Sequence determinants of an antibody interface with a bacterial four-helix bundle protein

The target was a bacterial four-helix bundle protein, or possibly one domain of it, with the sequence: MAKNYENLNIWKKSIDFASFIYRTTKNFPREEFYGLVSQIRRAVVSISSNIAEGAGRGSKKEFSRFISIASGSLNEVEGQLHIASNLDYIKKEDFEKVLELIKDRGSMLGGFQKFLKK

The binder was an antibody Fv with the starting sequence: VH: QVQLVQSGAEVKKPGASVKVSCKASGYTFTKDAINWMRQAPGQGLEWMGWISRFFDQITYADKFQGRVTFTLDTSISTAYMELSRLRSDDTAVYYCAREDEDSGPAMAYWGQGTLVTVSS VL: DVVMTQSPLSLPVTLGQPASISCRSSQSALSPSGNNNLHWYLQKPGQSPQLLIYLGSNRASGVPDRFSGSGSGTDFTLKISRVEAEDVGVYYCMQLVGNSLTFGQGTKLEIK

Structure prediction before any mutation:
């Protein structure tokens, strides 16, 4: 039996986004590896983890609560990437691309949450 | 308990290569960075570089670039340092040491050291 | 290139008295994110180095509270409030700048 979250576009997009963030942070200075890099990577993994956790809870109300937590983790990633941009760890073009990916995923999480509240 | 156990002492002739192993236990090997240092007799510590699968990074100190290779075998939790074209001034104790998330780039755990003697 | 200078290089101390070791760097150890990437190690005779202080001032697990680190940027100090016989050895500071680690020359602490 396939796991129910594996078919969700929000989950698939969160995995793809995590991979993108891992590639983006790979070239940050080593002095940030246990600082900002670790923090960003933990936050981005939490997005997909909370989607999967919510899907396993067996109620729409609980699922919606975990989607809220995932949205919070997405906002955390955004804030941390603003710090990275201000420190010149990421090119402006790449930062603008990431912000668009964040906006897209935020909209999808919000739409899914509205679906759950019906 | 975190432990790093290194391979035994080696005697080599100039021009040869040496490969020192560093076996980790008591933690998930793939999540940390391994640094390599050496210490010539009566001298201070010298950083040779580092390798991390977790950060997908490898850096060799400039002095050793082109002569040293770091590898990891995660299936047996073992890091390797190979130094080629050995010279008599490569005689030293070689250490592996592990970075830890709690201490940042500081090395909280060190192997016991491996003496490599290069003599004709 | 980073140049790390420890002072003194030799430090004879009477048991029970304080000791102080200075480490100065040609480049700031303060990362852009605000961490002081300067660390202290002790190598006791015949042993591997052991971590004492990380990130300028944090005591590693199991290190007695008579050891303290202070400083920021380019100037750092390791202090021992009361030297004990087990404190004999060589003390090294170490800095991360960019992708490279650099050790100081070492300070040999001896009981006089």
């Amino acid at each position: 039996m396939a796991k129910n979250y594996e078919n969700l576009n929000i989950w698939k997009k969160s995995i793809d986004f995590a991979s993108f963030i891992y590639r983006t942070t790979k070239n940050f200075p080593r002095e940030e590896f246990y600082g900002l890099v670790s923090q960003i990577r933990r936050a981005v993994v939490s997005i997909s983890s909370n989607i999967a956790e919510g899907a396993g809870r067996g109620s729409k109300k609980e699922f919606s609560r975990f989607i809220s937590i995932a949205s919070g983790s997405l906002n955390e990633v955004e804030g941390q990437l603003h710090i990275a941009s201000n420190l010149d760890y990421i090119k402006k073009e790449d930062f603008e691309k990431v912000l668009e990916l964040i906006k897209d995923r935020g909209s999808m999480l919000g739409g899914f949450q509205k679906f759950l509240k019906k | 308990q975190v432990q790093l156990v290194q391979s035994g002492a080696e005697v080599k002739k100039p021009g040869a290569s040496v490969k020192v192993s560093c076996k980790a236990s008591g933690y998930t090997f793939t999540k940390d960075a391994i640094n390599w240092m050496r210490q010539a007799p009566g001298q201070g510590l010298e950083w040779m570089g580092w390798i991390s699968r977790f950060f997908d990074q490898i850096t060799y100190a400039d002095k050793f670039q082109g002569r040293v290779t770091f590898t990891l075998d995660t299936s047996i939790s073992t890091a390797y340092m190979e130094l080629s074209r050995l010279r008599s001034d490569d005689t030293a104790v070689y250490y592996c040491a592990r970075e830890d998330e709690d201490s940042g780039p500081a090395m909280a755990y060190w192997g016991q050291g491996t003496l490599v003697t290069v003599s004709s | 290139d980073v140049v790390m200078t420890q002072s003194p290089l030799s430090l004879p101390v009477t048991l029970g008295q304080p000791a102080s070791i200075s480490c100065r760097s040609s480049q700031s150890a303060l990362s852009p994110s605000g961490n002081n990437n300067l660390h202290w190690y002790l190598q006791k005779p015949g042993q591997s180095p052991q971590l004492l202080i990380y990130l300028g001032s944090n005591r590693a697990s199991g290190v007695p509270d008579r050891f303290s680190g202070s400083g920021s940027g380019t100037d750092f100090t390791l202090k021992i409030s009361r030297v004990e016989a087990e404190d004999v050895g060589v003390y090294y500071c170490m800095q991360l700048v960019g992708n490279s680690l650099t050790f100081g020359q070492g300070t040999k602490l001896e009981i006089k």

The site comprised the target's helical residues K26, R30, E31, E32, F33, V37, S38, R41 and L87 and its loop residues Y34 and Y89. Below, binder residues carry the prefix H: (heavy chain) or L: (light chain), and target residues carry none. Numbering is sequential along each chain and follows no antibody scheme. All structures and effects were predicted computationally, and none was measured in an experiment. Each mutant was built from and compared with the current lead, initially the starting design.

(1) H:D56L replaced a CDR-H2 aspartate that formed a salt bridge with target K26. Its predicted effect was to reduce binding. The mutant could not be placed reliably on the target. Leucine can neither pair with a lysine nor hydrogen-bond through its side chain, so the loss of a polar partner for K26 was a plausible cause.

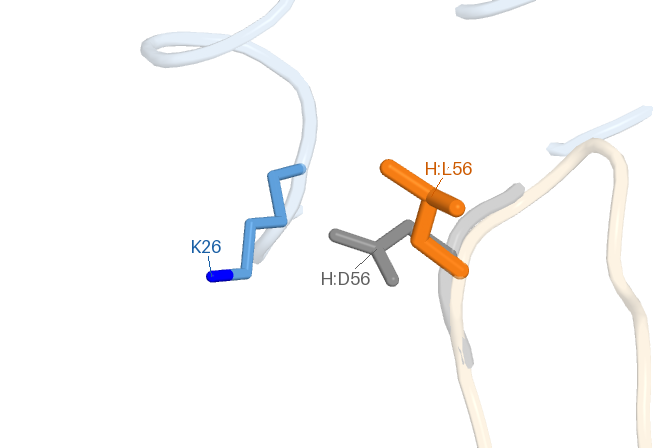
H:D56L beside target K26, with the old side chain in gray, the new one in orange and the target in blue. Each close-up shows one of several predicted models, with close polar atoms joined by dashes; a bond that most other predictions lack is treated as absent in the text.

(2) H:P105D altered a CDR-H3 proline that only grazed target Y34. Applied to this binder, it was predicted to be detrimental to binding, and no dependable bound structure emerged. So faint a contact explained little, but proline restricts the backbone and may have helped to shape the loop.

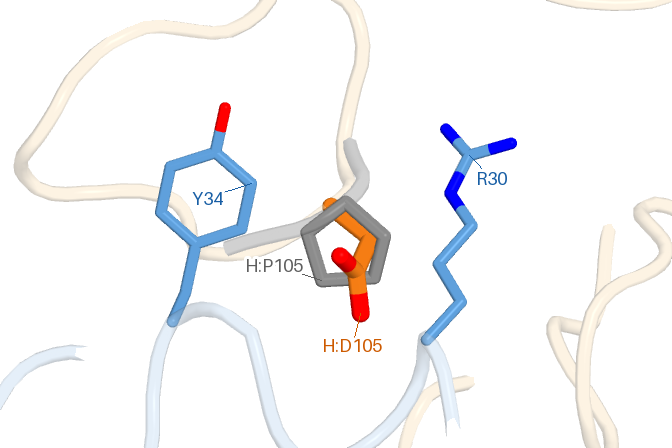
H:P105D with target R30 and Y34.

(3) H:F55Y/H:G104K/L:S31T changed a phenylalanine lying against target F33 and Y34, a glycine at the edge of Y34, and a serine resting on E31. The mutant was computationally classified as affinity-reducing, and its binding mode was uncertain. A hydroxyl in the aromatic contact or a long side chain in CDR-H3 could have been responsible, but the effects were not separable.

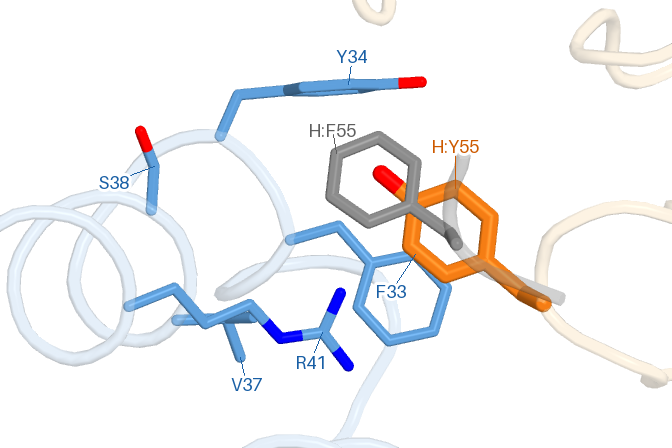
H:F55Y with target F33, Y34, V37, S38 and R41.

(4) H:N35Y replaced a CDR-H1 asparagine that hydrogen-bonded to target R30. What it did in the model was weaken binding, leaving no well-defined complex. Because H:W50, H:E99 and several CDR-L3 residues also surrounded R30, there was probably too little room for a tyrosine ring.

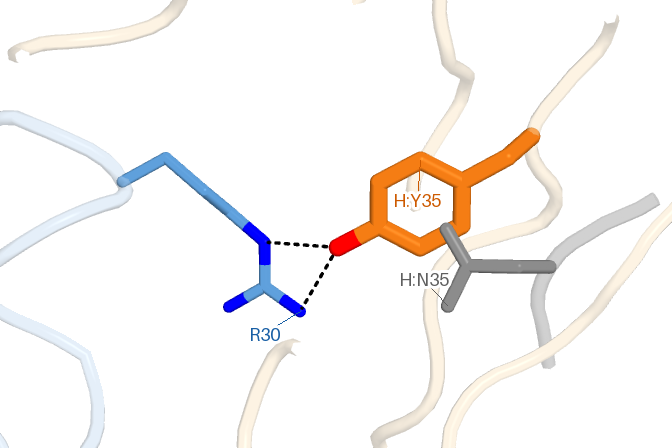
H:N35Y with target R30.

(5) H:G104E/L:P32L changed the glycine bordering target Y34 and a CDR-L1 proline that lay against L87. The pair was predicted to be detrimental to binding, and the new contacts could not be assigned. Glycine and proline both have unusual backbone preferences, so either replacement might have distorted its loop.

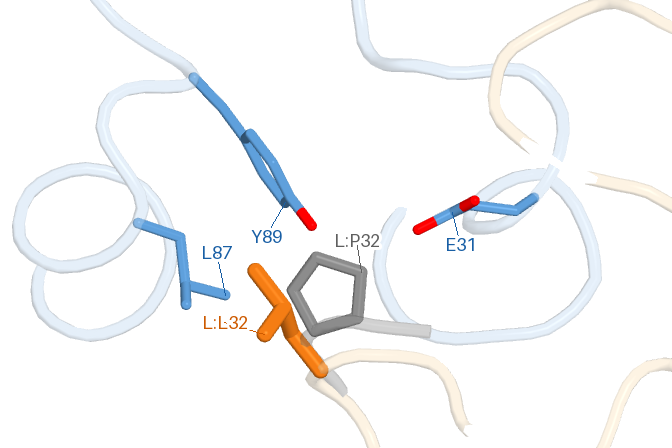
L:P32L with target E31, L87 and Y89.

(6) L:N99S shortened a CDR-L3 asparagine that leaned on target R30 and hydrogen-bonded to its backbone. The prediction classed this mutant as affinity-enhancing, and it became the current lead. The serine bonded to R30 through its own backbone, while L:P32 lost its packing against target L87. The smaller side chain may have let the loop settle more favorably in this particular background.

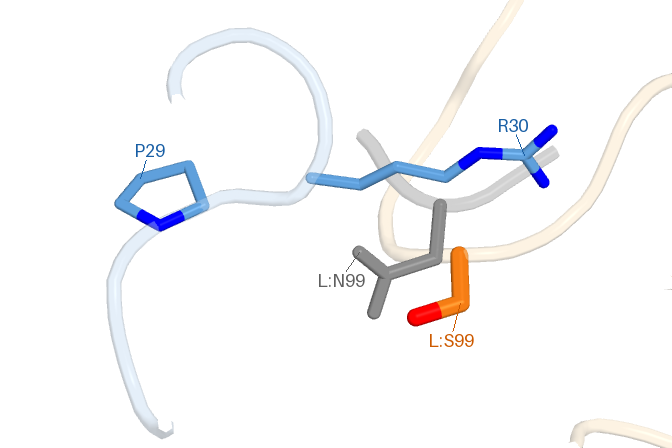
L:N99S with target P29 and R30.

(7) H:D32Y replaced a CDR-H1 aspartate in marginal contact with target Y34. Its computed effect was to reduce binding, and the current lead was retained. The tyrosine was just as peripheral to Y34, which suggested that it added bulk without gaining useful aromatic packing.

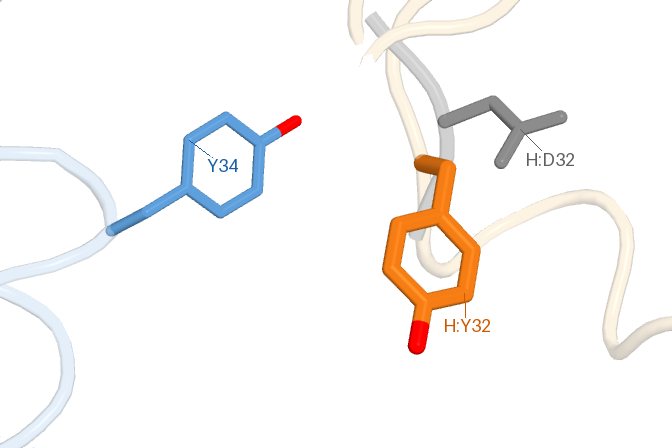
H:D32Y with target Y34.

(8) H:E101L/L:N37G/L:S99D changed a glutamate packed against target Y34, an asparagine that brushed E31, and the serine whose backbone bonded to R30. Together these were predicted to be detrimental to binding, and no trustworthy orientation was obtained. Altered packing at Y34, a looser CDR-L1 and a new negative charge near target E31 were all possible causes.

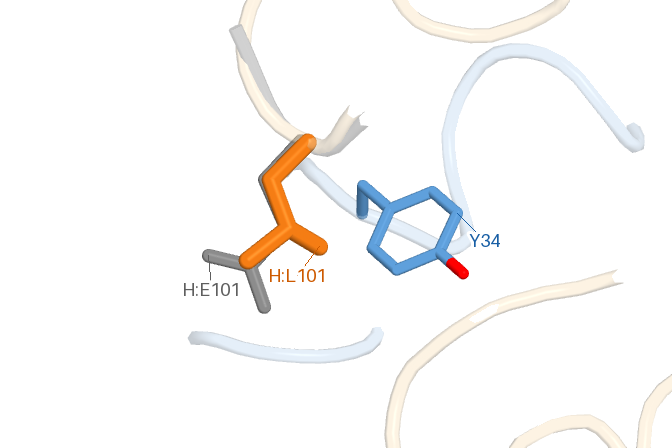
H:E101L with target Y34, the mutant superimposed on the pose of the earlier design.

(9) H:D32Y/H:A33V/L:L101F changed the aspartate at the margin of target Y34, an alanine whose backbone hydrogen-bonded to Y34, and a leucine resting on R30. The mutant was classified as affinity-enhancing in the model, and all three mutations were carried forward. H:V33 kept the backbone bond and added packing against target R30 and F33, H:Y32 now lay against Y34, and L:F101 scarcely reached R30. The hydrogen bond from H:N35 to R30 was lost, as was the packing of H:D56 on K26 and H:Q57 on F33. Since H:D32Y alone had been unfavorable, its partners evidently mattered. Valine may have filled space and helped to seat the neighboring ring, although no mutant isolated it.

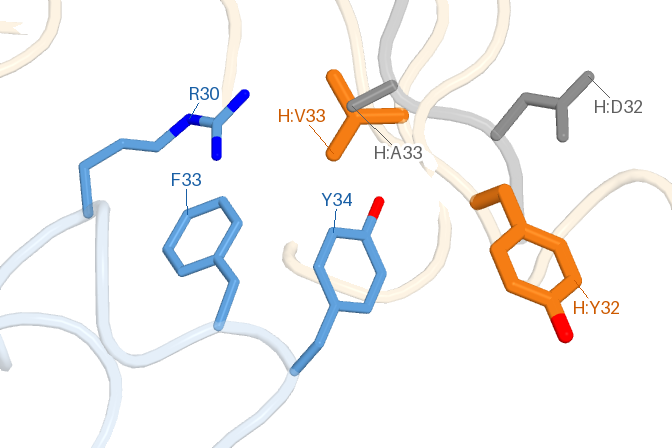
H:A33V and H:D32Y with target R30, F33 and Y34.

(10) H:F54D/H:Q57E changed two CDR-H2 residues, a phenylalanine that skimmed target Y22, S38 and R41 and a glutamine hydrogen-bonded to the backbone of K26. What the pair did was boost predicted binding, and this mutant became the current lead. H:D54 made only slight contact with target R41, and H:E57 with F33, so direct contacts did not explain the gain. Added negative charge may have complemented target K26 and R41 at a distance, and removing a poorly packed ring may also have helped.

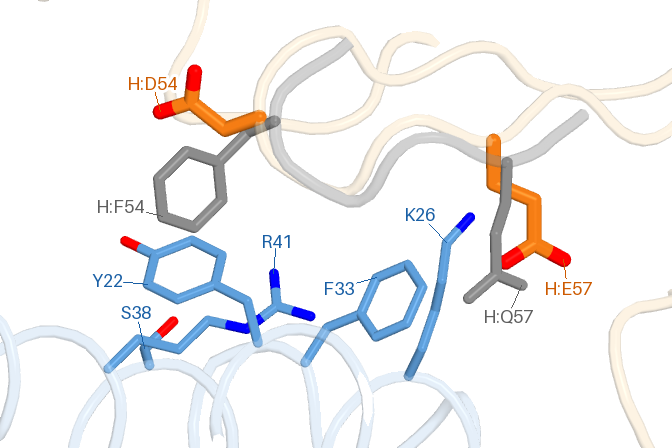
H:Q57E and H:F54D with target Y22, K26, F33, S38 and R41.

(11) H:F55Y added a hydroxyl to the ring that now packed against target F33, Y34 and V37. Applied alone, it was predicted to be detrimental to binding. The tyrosine still met F33 and V37, hydrogen-bonded to the backbone of F33, and bonded to K26 through its own backbone, but it no longer packed against Y34. The new bonds apparently did not repay the lost aromatic contact and the cost of removing a hydroxyl from water.

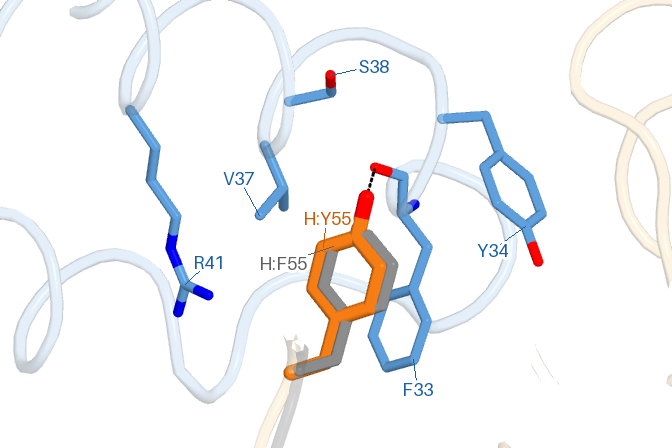
H:F55Y with target F33, Y34, V37, S38 and R41.

(12) H:Y32H/H:F55I/L:N37Y changed the tyrosine lying on target Y34, the phenylalanine against F33, Y34 and V37, and the asparagine at the fringe of E31. The computed classification was strongly affinity-reducing, with no reliable bound geometry. Exchanging two ring partners of Y34 for smaller residues probably eroded the packing, though the added light-chain bulk could also have contributed.

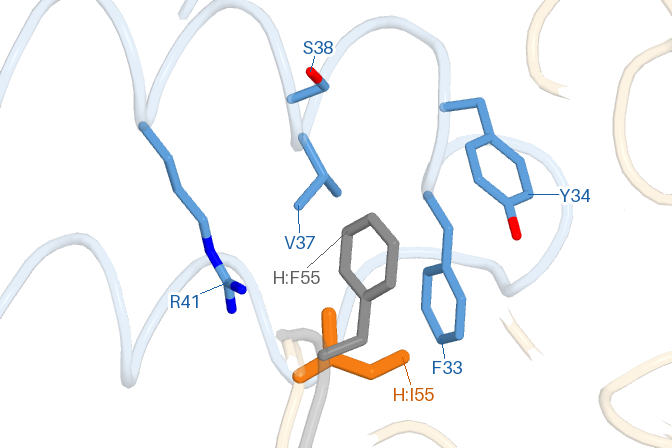
H:F55I with target F33, Y34, V37, S38 and R41.

(13) H:Y32V/H:F55Y/L:L96Q altered the same two aromatic residues and a CDR-L3 leucine that rested on target R30 and E31. The effect was to reduce predicted binding sharply, and the interface could not be modelled with confidence. H:F55Y had already been unfavorable alone. A shorter residue beside Y34 and a polar amide in place of leucine may have removed further nonpolar contact.

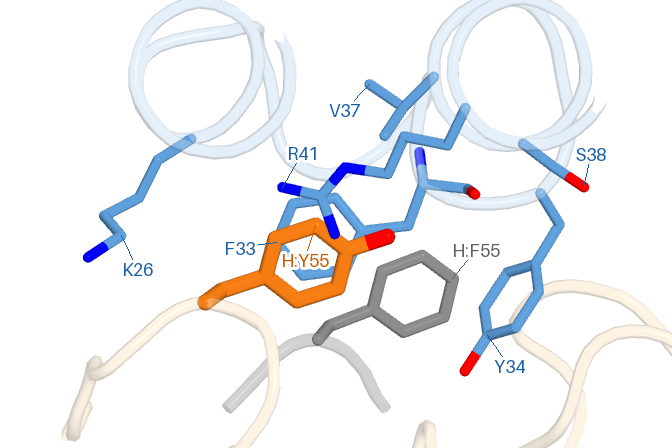
H:F55Y with target K26, F33, Y34, V37, S38 and R41.

(14) L:S99N restored the starting asparagine where serine by now only grazed target R30. In this binder, it was predicted to be about neutral for binding, and the serine was kept. The asparagine was equally marginal to R30, although L:F101 gained packing against that arginine. The earlier advantage of serine thus appeared to depend on the surrounding interface.

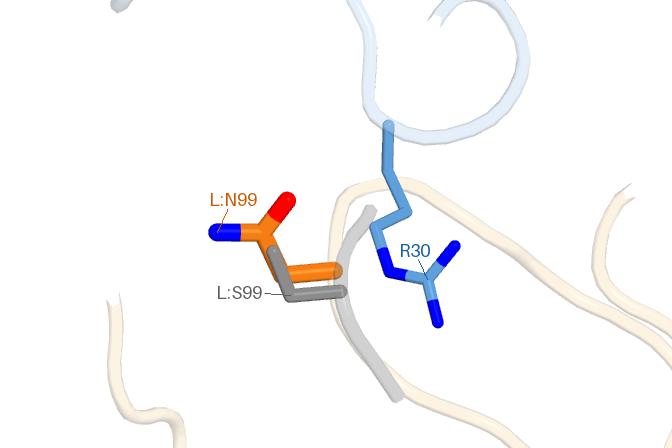
L:S99N with target R30.

(15) L:S33Y enlarged a CDR-L1 serine in light contact with target E32, L87 and Y89. The model placed this mutant in the affinity-reducing class. The tyrosine did pack against L87, so the contacts offered no clear explanation. Accommodating a large ring may have cost the loop more than the packing returned.

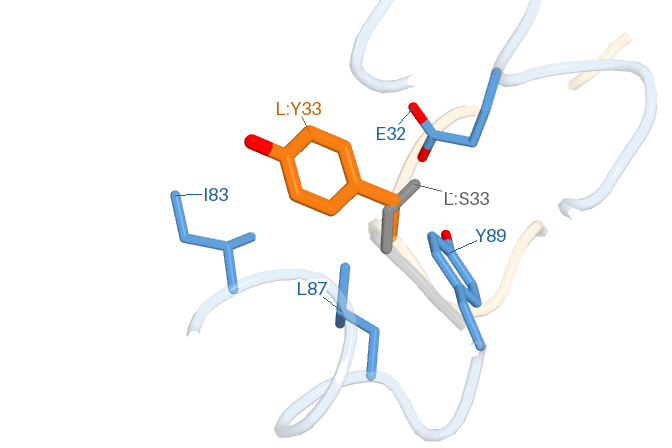
L:S33Y with target E32, I83, L87 and Y89.

(16) H:G104W replaced the CDR-H3 glycine that lay just within reach of target Y34. What it did was greatly reduce computed binding. The tryptophan packed against target E31, Y34 and G35, but H:E99 lost its hydrogen bond to Y34. The indole probably disturbed a loop arrangement that relied on glycine, a reading consistent with the lysine and glutamate combinations in mutants 3 and 5.

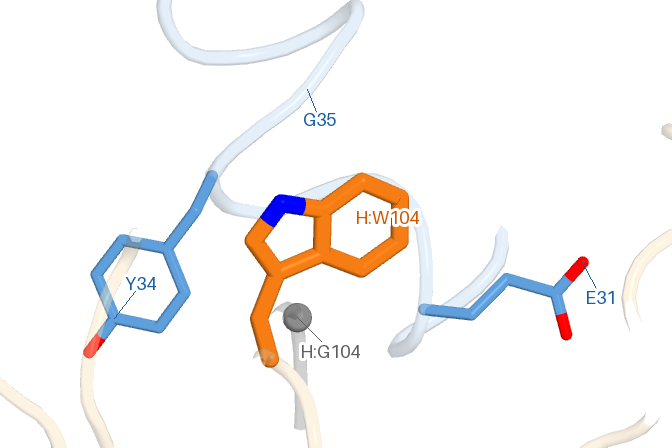
H:G104W with target E31, Y34 and G35.

(17) H:F55Q/H:E101D/L:G98E changed the phenylalanine against target F33, Y34 and V37, the glutamate against Y34, and a glycine that brushed R30. The combination was predicted to be highly detrimental to binding, and no credible complex was obtained. A polar glutamine would suit the hydrophobic patch poorly, but the shorter acid in CDR-H3 or the new charge in CDR-L3 may have shared responsibility.

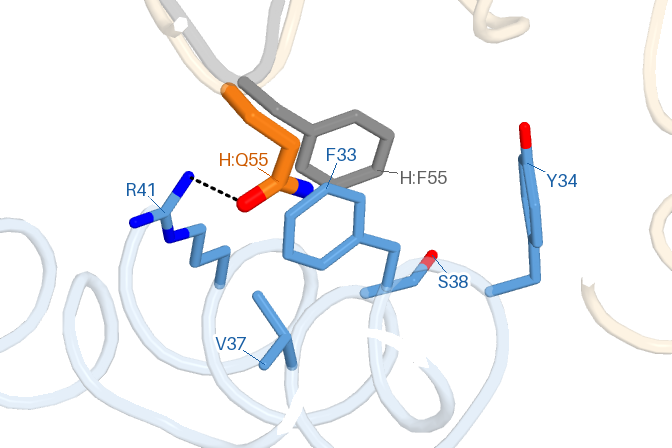
H:F55Q with target F33, Y34, V37, S38 and R41.

The best design overall was mutant 10, which carried H:D32Y/H:A33V/H:F54D/H:Q57E/L:N99S/L:L101F. It was predicted to bind far better than the starting design, and its interface was modelled with moderate confidence.

Its sequence was: VH: QVQLVQSGAEVKKPGASVKVSCKASGYTFTKYVINWMRQAPGQGLEWMGWISRDFDEITYADKFQGRVTFTLDTSISTAYMELSRLRSDDTAVYYCAREDEDSGPAMAYWGQGTLVTVSS VL: DVVMTQSPLSLPVTLGQPASISCRSSQSALSPSGNNNLHWYLQKPGQSPQLLIYLGSNRASGVPDRFSGSGSGTDFTLKISRVEAEDVGVYYCMQLVGSSFTFGQGTKLEIK

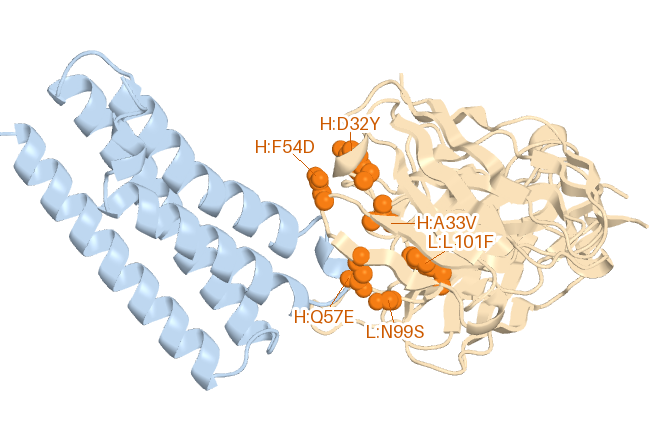
The final complex, with the target in pale blue, the binder in pale orange and the side chains that differ from the start as orange spheres.

Taken together, the predictions favored a binder that enclosed target R30, F33 and Y34. R30 was met by an acid, H:E99, which also hydrogen-bonded to Y34, and by nonpolar side chains at H:V33, H:W50 and L:L96. The patch formed by F33, Y34 and V37 preferred phenylalanine at H:55, where even tyrosine was unfavorable. H:Y32 and H:E101 completed the packing around Y34, although the tyrosine featured in a gain only alongside H:V33 and L:F101.

At the periphery, the predictions favored an acidic CDR-H2 near target K26 and R41, with H:D56 retained and H:D54 and H:E57 supported as a pair. They also favored proline at H:105, which in the final design lay against target E31, while L:99 ultimately accepted either serine or asparagine. They argued against thinning the packing around Y34 and against large aromatic replacements for H:N35, H:G104 or L:S33. Added contacts did not ensure better predicted binding, particularly when an existing interaction with Y34 was given up.